# Substitution analysis of a minibinder against a pyridoxamine 5'-phosphate oxidase family protein

The target is a bacterial pyridoxamine 5'-phosphate oxidase family protein.

Target sequence: MMAIDTLGELRRIYRPPAARAGLKVLDHLDVHCRKFIALSPFYVISSARADGRADASPRGDPPGSLAHVLDDKTLLLPDRPGNRQVDTLMNLVERPHVGLVFFVPGLTETLRVNGRADISTDLGHMRPLAIKGKLPLSVLKVTVEEAFLHCAKALIRARLWEPEAQVERSCFPTYGQVLADQISGADAAEIDAGEEESARTELF

Starting binder sequence: GREEYLALVEEYLEDLQQHGRLLAALFRHHARRNPDPEAQRRMFEKLMRDFEEYAQYAIEMLEEAARRM

The two are predicted to dock like this:
């Protein structure tokens, strides 16, 4: 039997945050947030499906191409091939709230950015995010509501950026083998070959 | 080269098709939520201007590529 059914009971069990000296929530992107975004090659975007169920999706690009800060309240995120970006777009059309977590390999901080997103088709928003002359398909324009840097003990405990934390590829089946186990009639070698070709030809 | 230029033309044409489908979907979503015909007309005109600018960007890139031939 779970004795924790209310916010009151949870607060009694967990100490209240009486002092927040190491945590500062901004309502905008300051110079440190902008620098962190500029260094970052990777973030996770969270959204909610129309029925309210959560969704999270990774996004990765070379540093400098991942996101564009238009001003201290506005962050532009490109829609690239190969992500599950259509799922995120469909979610945001109905529920515009997003949560973002940015990572920089080698740094133990994370940057969280929360706000509301609109789908933009303005060329002025797309052009700063072009890679080798190729525009993104669209841009998410995020109006920033909260931003904060946090030293993430999770990254430290995981040793996420340490080389010895990398596993040998053979520790896990190939993507094609996973799908062949999950999908009746799927051909692992065919799937793996297709993914390799797609990674070579369709990244941008 | 000429072969590279033709491949670039095909890429931009495919991008334009994909972009056009996205704009149509955005318009349908807007129209469902906004029954006012004037609001729908303004949204359609905005999306058409966005499409025109997208096409102009492609023209600029193809002109640059042609100069390099």
């Amino acid at each position: 039997m779970m004795a924790i059914d209310t916010l009151g009971e949870l607060r009694r069990i967990y100490r209240p945050p009486a002092a927040r000296a190491g945590l500062k929530v901004l309502d905008h992107l300051d110079v440190h947030c902008r620098k962190f975004i500029a260094l970052s090659p990777f973030y996770v975007i969270s959204s909610a499906r129309a029925d309210g169920r959560a969704d999270a999706s990774p996004r990765g690009d070379p540093p400098g191409s991942l996101a564009h800060v238009l001003d201290d309240k506005t962050l532009l995120l490109p829609d690239r091939p190969g992500n599950r970006q259509v799922d995120t777009l469909m979610n945001l059309v109905e529920r515009p709230h997003v949560g973002l977590v940015f990572f920089v390999p080698g740094l133990t901080e994370t940057l969280r950015v929360n706000g509301r997103a609109d789908i933009s088709t303005d060329l002025g928003h797309m052009r700063p995010l072009a890679i080798k002359g190729k525009l993104p398909l669209s841009v998410l324009k995020v109006t920033v509501e909260e931003a904060f840097l946090h030293c993430a003990k999770a990254l430290i405990r995981a040793r996420l950026w340490e080389p010895e934390a990398q596993v040998e590829r053979s520790c896990f089946p190939t993507y094609g083998q996973v799908l062949a186990d999950q999908i009746s009639g799927a051909d692992a070698a065919e799937i793996d070959a297709g993914e390799e070709e797609s990674a070579r030809t369709e990244l941008f | 080269g000429r072969e590279e230029y033709l491949a670039l033309v095909e890429e931009y044409l495919e991008d334009l098709q994909q972009h056009g489908r996205l704009l149509a979907a955005l318009f349908r979503h807007h129209a469902r939520r906004n029954p006012d015909p004037e609001a729908q007309r303004r949204m359609f005109e905005k999306l058409m201007r966005d499409f025109e600018e997208y096409a102009q960007y492609a023209i600029e890139m193809l002109e640059e590529a042609a100069r390099r031939m």

All structures and binding outcomes here are computed predictions, with no experimental measurements behind them.

## Step 1. Q18M, H29A and M61I

As far as predicted binding goes, Q18M, H29A and M61I are together neutral, and the starting design remains the reference. On binder helix 1, M18 rests against target L137 as glutamine does, while the short A29 gives up most of histidine's contact with target V93. On helix 2, position 61 only grazes target G133 with either side chain.

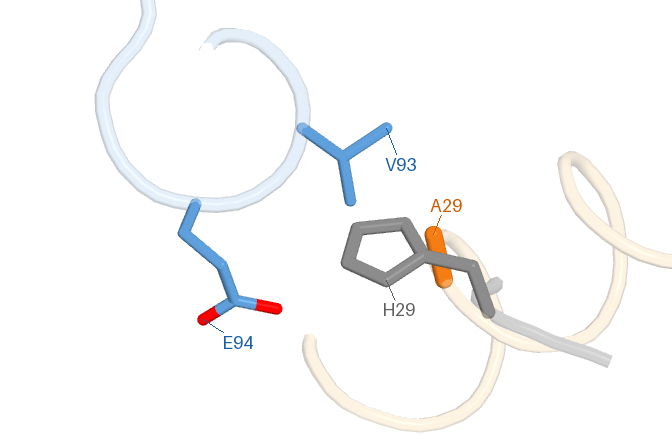
H29A is shown with target V93 and E94, with the old side chain in gray, the new one in orange and target residues in blue. Throughout, dashed lines are the polar contacts of just the one model drawn; the discussion ignores those that don't recur across predictions.

## Step 2. L26K and Y57Q

L26K with Y57Q is predicted to impair binding severely. In the reference, binder L26 lies against target I119, while binder Y57 contacts target L123, R127, G133 and L135 and hydrogen-bonds to the G133 backbone. The variant cannot be placed reliably on the target. A charge beside isoleucine and the loss of an aromatic ring are both plausible causes.

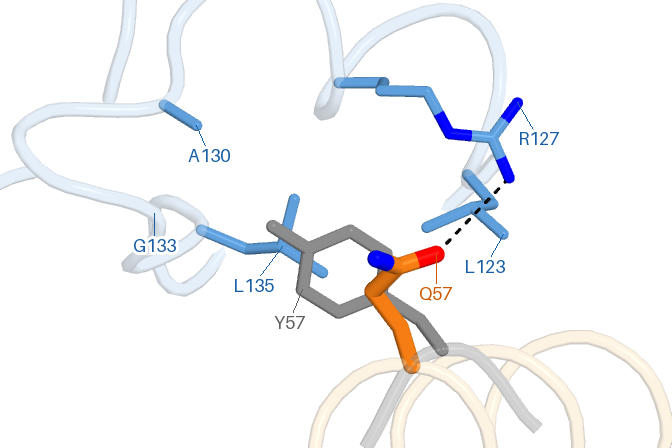
Y57Q is shown with target L123, R127, G133 and L135.

## Step 3. L23A, K46R and D50A

The combination of L23A, K46R and D50A merits attention because it impairs modelled binding. All three original residues face target T121: binder L23 packs against it, D50 packs and hydrogen-bonds, and K46 brushes it. No dependable bound structure emerges, possibly because the two alanines remove much of the support around this threonine.

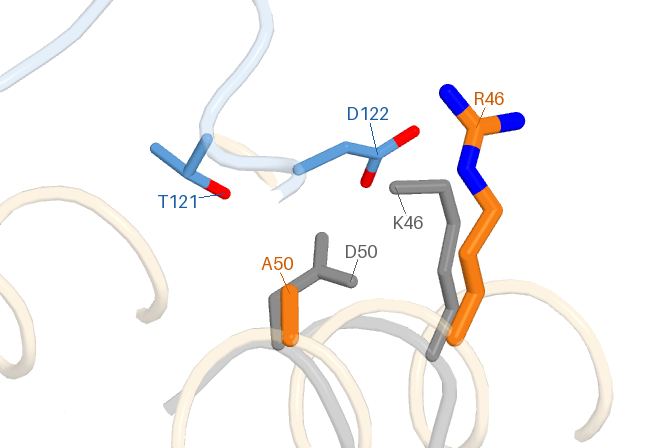
D50A and K46R are shown with target T121 and D122.

## Step 4. R33W, D50H and E53Y

The prediction for R33W, D50H and E53Y is greatly impaired binding. In the reference, binder R33 has no persistent target contact, D50 hydrogen-bonds to target T121, and E53 lies against target L123. Three new rings may be difficult to accommodate, but the variant's binding geometry is too uncertain to show which matters.

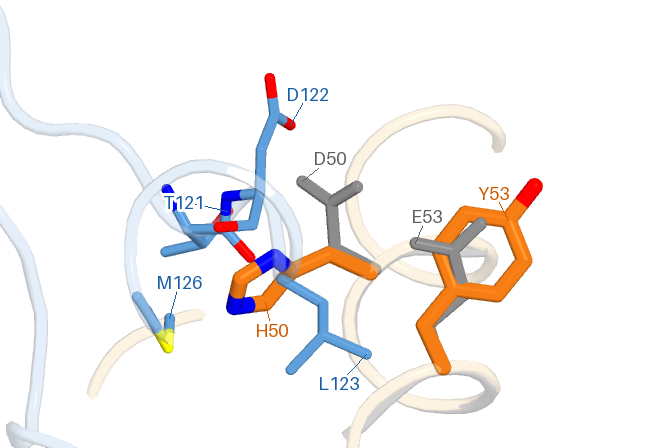
D50H and E53Y are shown with target T121, D122, L123 and M126, with the variant superimposed on the earlier design's pose.

## Step 5. Y57T

With Y57T, the modelled association with the target deteriorates. The variant has no well-defined bound position, and here the loss traces to a single substitution. Threonine retains a hydroxyl but is probably too short to reach the target G133 backbone or to span target L123, R127 and L135 as the tyrosine ring does.

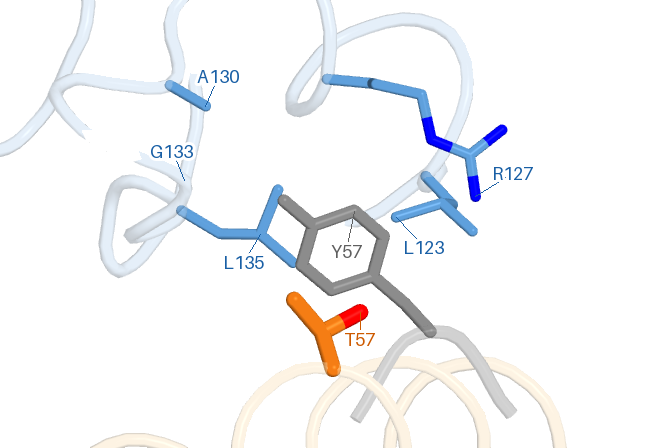
Y57T is shown with target L123, R127, G133 and L135.

## Step 6. L26M and E53K

L26M and E53K yield a binder predicted to be about as tight as the reference, and neither is carried forward. Binder M26 keeps leucine's contact with target I119 and also reaches target T121. Binder K53 meets target L123 as glutamate does, suggesting that this contact depends more on the side chain's carbon atoms than on its charge.

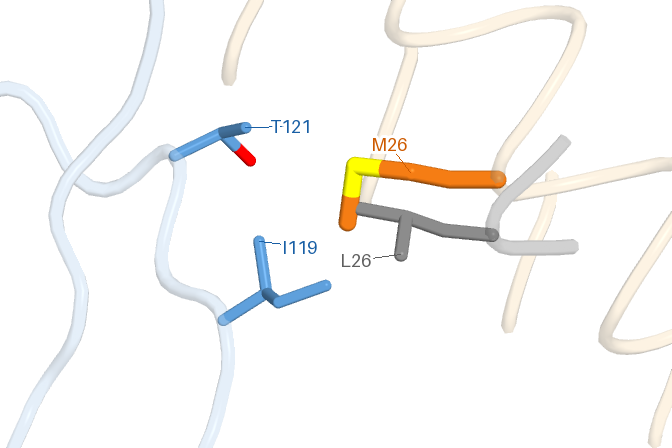
L26M is shown with target I119 and T121.

## Step 7. L22Y

In terms of predicted binding, L22Y is detrimental. Binder L22 only skims target T121, L137 and S138, whereas tyrosine packs against target L89, L137 and S138 and hydrogen-bonds to S138. However, binder H19 loses its packing against target T121. The larger ring may gain its own contacts at the expense of the neighbouring fit.

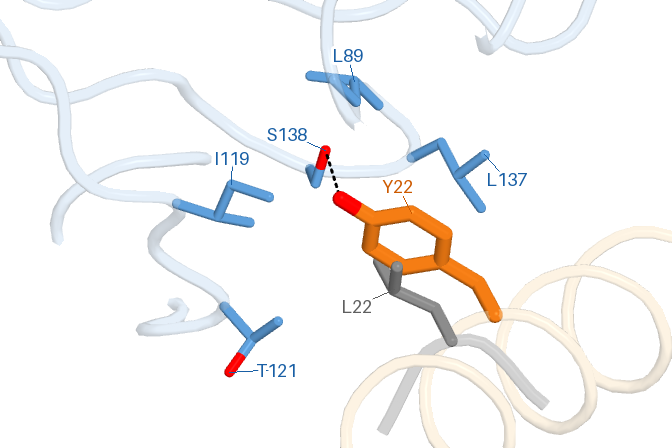
L22Y is shown with target L89, T121, L137 and S138.

## Step 8. D50T, E53F and Y57E

D50T, E53F and Y57E are expected to impair binding sharply. They replace the helix 2 residues that meet target T121, L123 and the loop around G133, and the resulting complex cannot be modelled with confidence. Step 5 makes the loss of binder Y57 a likely contributor, although the other substitutions may add to the damage.

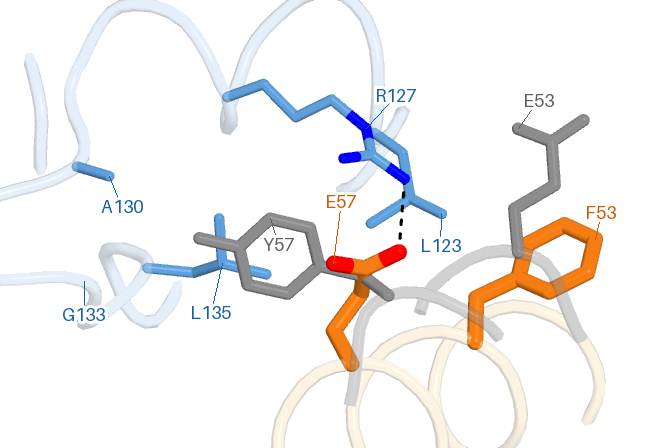
Y57E and E53F are shown with target L123, R127, G133 and L135.

## Step 9. H29L

H29L is of interest because it improves predicted binding, and this variant becomes the reference. Binder H29 lies against target V93, whereas leucine makes no lasting target contact and binder R33 meets V93 instead. The contacts alone do not explain the gain, though leucine's greater helix propensity could contribute.

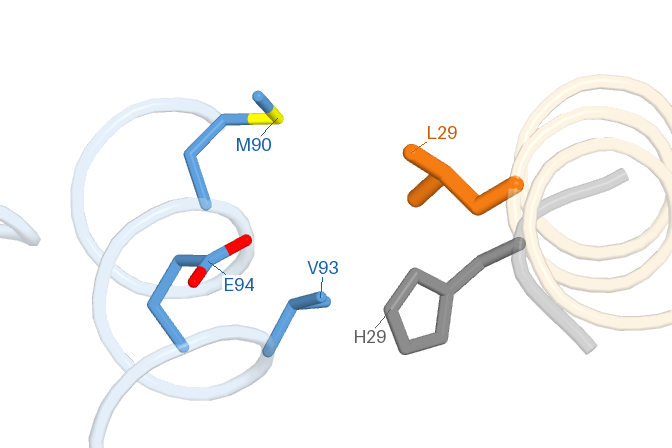
H29L is shown with target M90, V93 and E94.

## Step 10. H19F, L29H and E53A

The computed result for H19F, L29H and E53A is improved binding, and all three pass into the new reference. Binder H19 touches target T121 and hydrogen-bonds to the target L137 backbone. Phenylalanine gives up that bond but packs against target T121, M126 and L137, a largely nonpolar group that should suit its ring.

The restored binder H29 takes back target V93 from binder R33, and A53 still reaches target L123. Binder F19 is a plausible source of the gain, but its effect is not isolated.

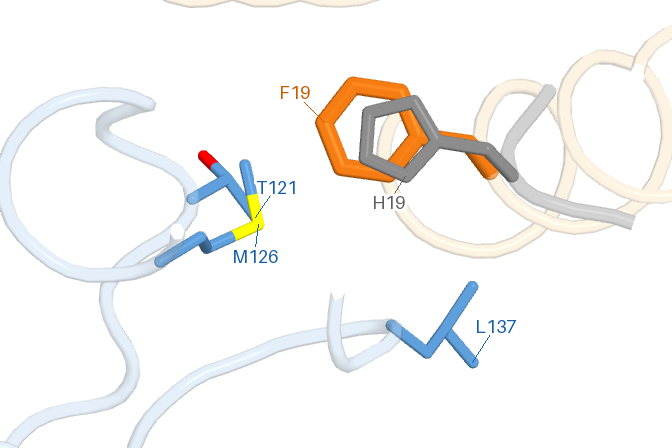
H19F is shown with target T121, M126 and L137.

## Step 11. D50H

For modelled binding to the target, D50H is detrimental. Like aspartate, binder H50 packs against and hydrogen-bonds to target T121, and it adds a bond to that residue's backbone and contact with target D122. These contacts do not account for the loss. The compact aspartate may simply fit this loop better.

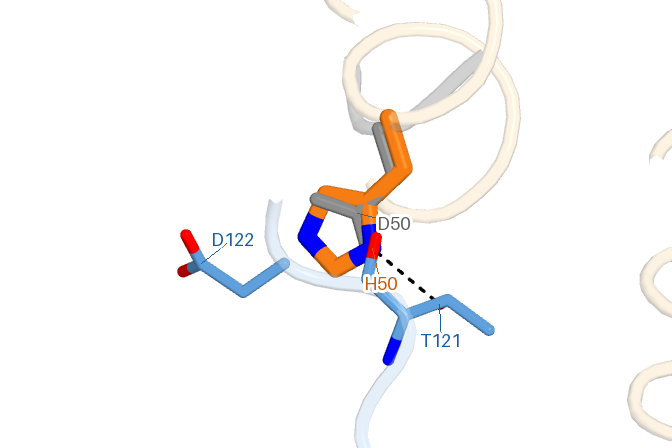
D50H is shown with target T121 and D122.

## Step 12. F19Y, L23S and L26F

F19Y, L23S and L26F are predicted to weaken binding greatly. Binder Y19 gains a hydrogen bond to the target T121 backbone but loses target L137. Binder S23 gives up leucine's contact with target T121, while F26 touches both target I119 and T121. Binder D50 also comes close to the similarly charged target D122. Lost nonpolar packing and charge repulsion may both contribute.

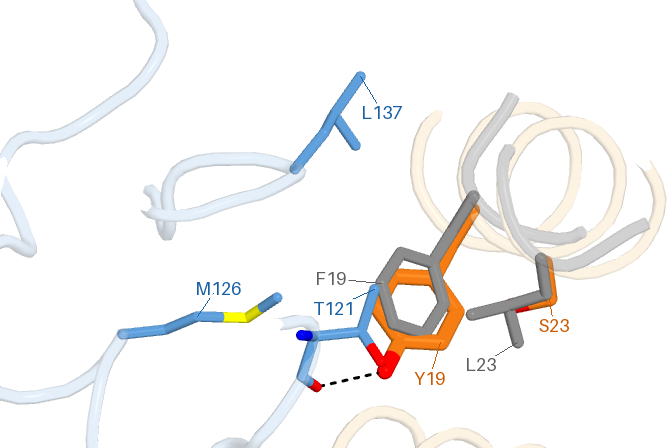
F19Y and L23S are shown with target T121, M126 and L137.

## Step 13. E11K, L22I and L23F

With E11K, L22I and L23F, the predicted association deteriorates markedly. In the reference, binder E11 forms a salt bridge with target K134, which lysine cannot maintain. Binder I22 and F23 keep the contacts with target L137 and T121, respectively, and binder D15 newly touches L137.

Elsewhere, binder Y12 loses its hydrogen bond to the target G133 backbone, Y54 loses target M126, and Y57 loses target L123. These scattered losses suggest a shift in how the binder sits.

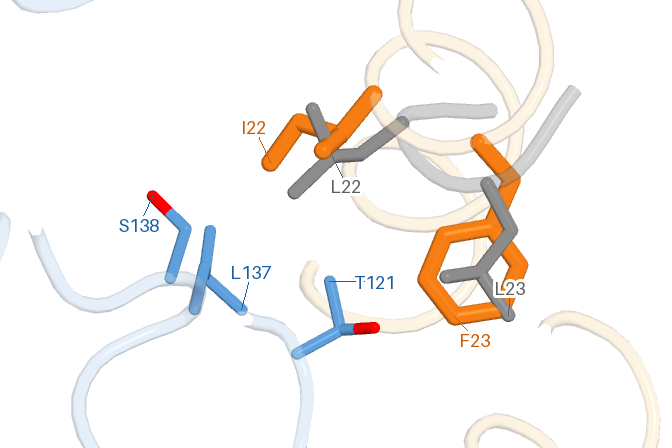
L22I and L23F are shown with target T121, L137 and S138.

## Step 14. H29W and Y54R

H29W and Y54R produce a binder predicted to be tighter than the reference, which it replaces. Binder W29 retains the contact with target V93 using a larger ring. At binder position 54, tyrosine packs against target M126 and L135, whereas arginine keeps L135 and hydrogen-bonds to the backbone of target L135 and P136.

Arginine's long side chain and hydrogen-bond donors suit exposed loop carbonyls, although either substitution could supply the gain. It comes despite the loss of a salt bridge between binder D15 and target K134.

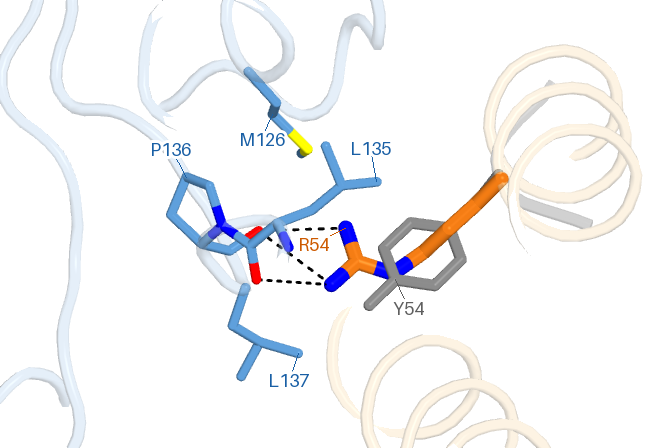
Y54R is shown with target M126, L135, P136 and L137.

## Step 15. Q18M and A53M

As far as computed binding goes, Q18M with A53M is neutral, and the reference is unchanged. Binder M18 makes less contact with target L137 than glutamine does, while M53 meets target L123 as alanine does. The salt bridge from binder E11 to target K134 disappears without an evident net cost.

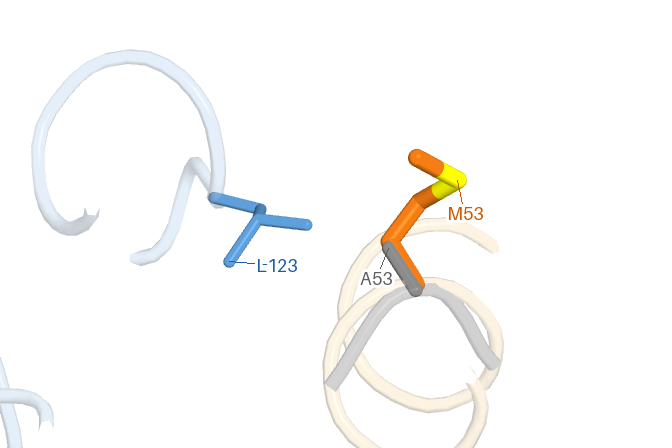
A53M is shown with target L123.

## Step 16. D50Y and A53Y

D50Y and A53Y are expected to impair binding severely. Binder Y50 lies against target T121 and D122 but lacks aspartate's hydrogen bond to T121, and binder Y53 reaches only target L123, which alanine already contacts. The missing bond and the bulk of two rings a helical turn apart are both possible causes.

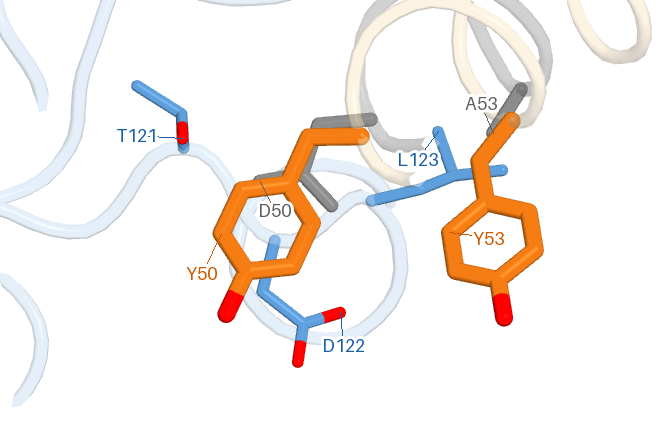
D50Y and A53Y are shown with target T121, D122 and L123.

## Step 17. F19H, W29A and R54Y

The set F19H, W29A and R54Y deserves a look because it greatly impairs predicted binding. Binder H19 only grazes target T121, M126 and L137, where phenylalanine packs, and A29 loses target V93. Binder Y54 regains target M126 but forfeits arginine's backbone hydrogen bonds, while target K134 switches its salt bridge from binder E11 to D15. With several sites altered at once, the loss cannot be assigned to one.

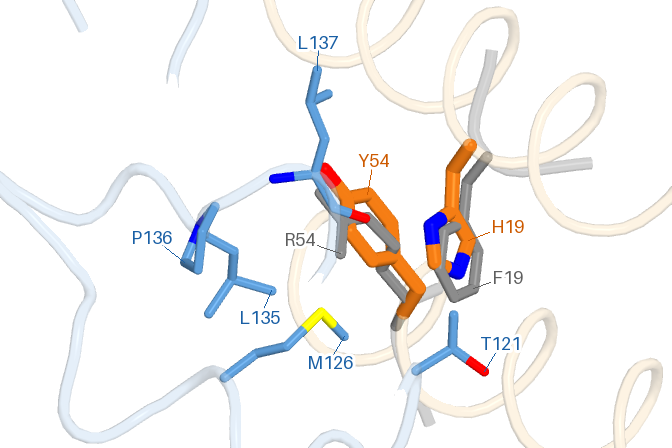
R54Y and F19H are shown with target T121, M126, L135, P136 and L137.

## Step 18. Y12K, W29L and M43A

The prediction for Y12K, W29L and M43A is essentially unaltered binding, so the reference stands. Binder position 12 only brushes target G133 before and after, and position 43 has no consistent target contact in either form. Binder L29 keeps little of tryptophan's contact with target V93, and binder E11 loses its salt bridge to target K134. Neither interaction appears essential.

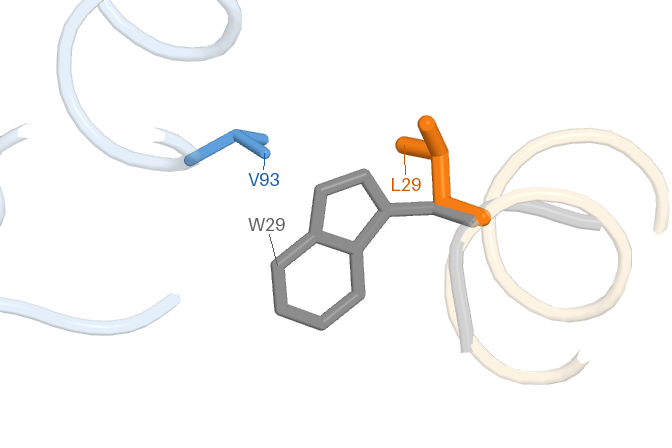
W29L is shown with target V93.

## Final design and target preferences

The best design is the step 14 variant, which differs from the start by H19F, H29W, E53A and Y54R. It is predicted to bind far better than the starting design, and its interface is modelled with confidence.

Final binder sequence: GREEYLALVEEYLEDLQQFGRLLAALFRWHARRNPDPEAQRRMFEKLMRDFEARAQYAIEMLEEAARRM

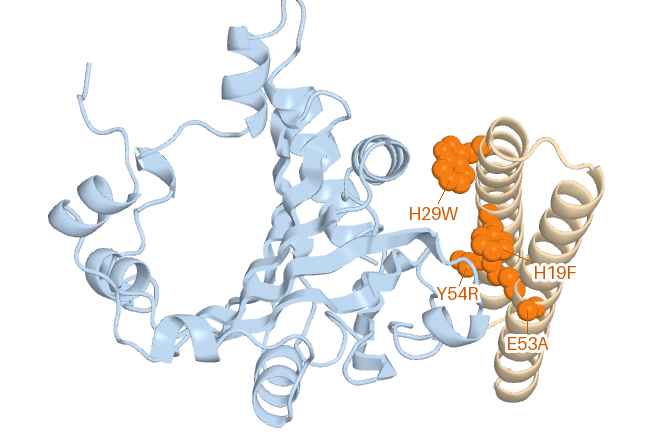
The whole final complex is shown with the target in pale blue, the binder in pale orange and the side chains that differ from the start as orange spheres.

On binder helix 1, the predictions favor a nonpolar face: F19 against target T121, M126 and L137, L22 against L137, L23 against T121, and leucine or methionine at position 26 against I119. On helix 2, they favor side chains that combine packing with hydrogen bonding: D50 at target T121, R54 at the target L135 and P136 backbone, and Y57 across target L123, R127, G133 and L135. Single substitutions support binder L22, D50 and Y57, while the other preferences are inferred from combined changes.

The remaining binder positions appear more permissive. Position 53 needs no more than alanine to meet target L123, position 29 accommodates tryptophan or leucine near target V93, and the salt bridge from E11 to target K134 seems dispensable.

The predictions disfavor shortening binder Y57, replacing D50 or placing tyrosine at position 22. Every combination that replaces binder L23 or puts an aromatic ring at position 53 also fares worse. Extra contacts alone are a poor guide, since L22Y and D50H both add them and both weaken predicted binding.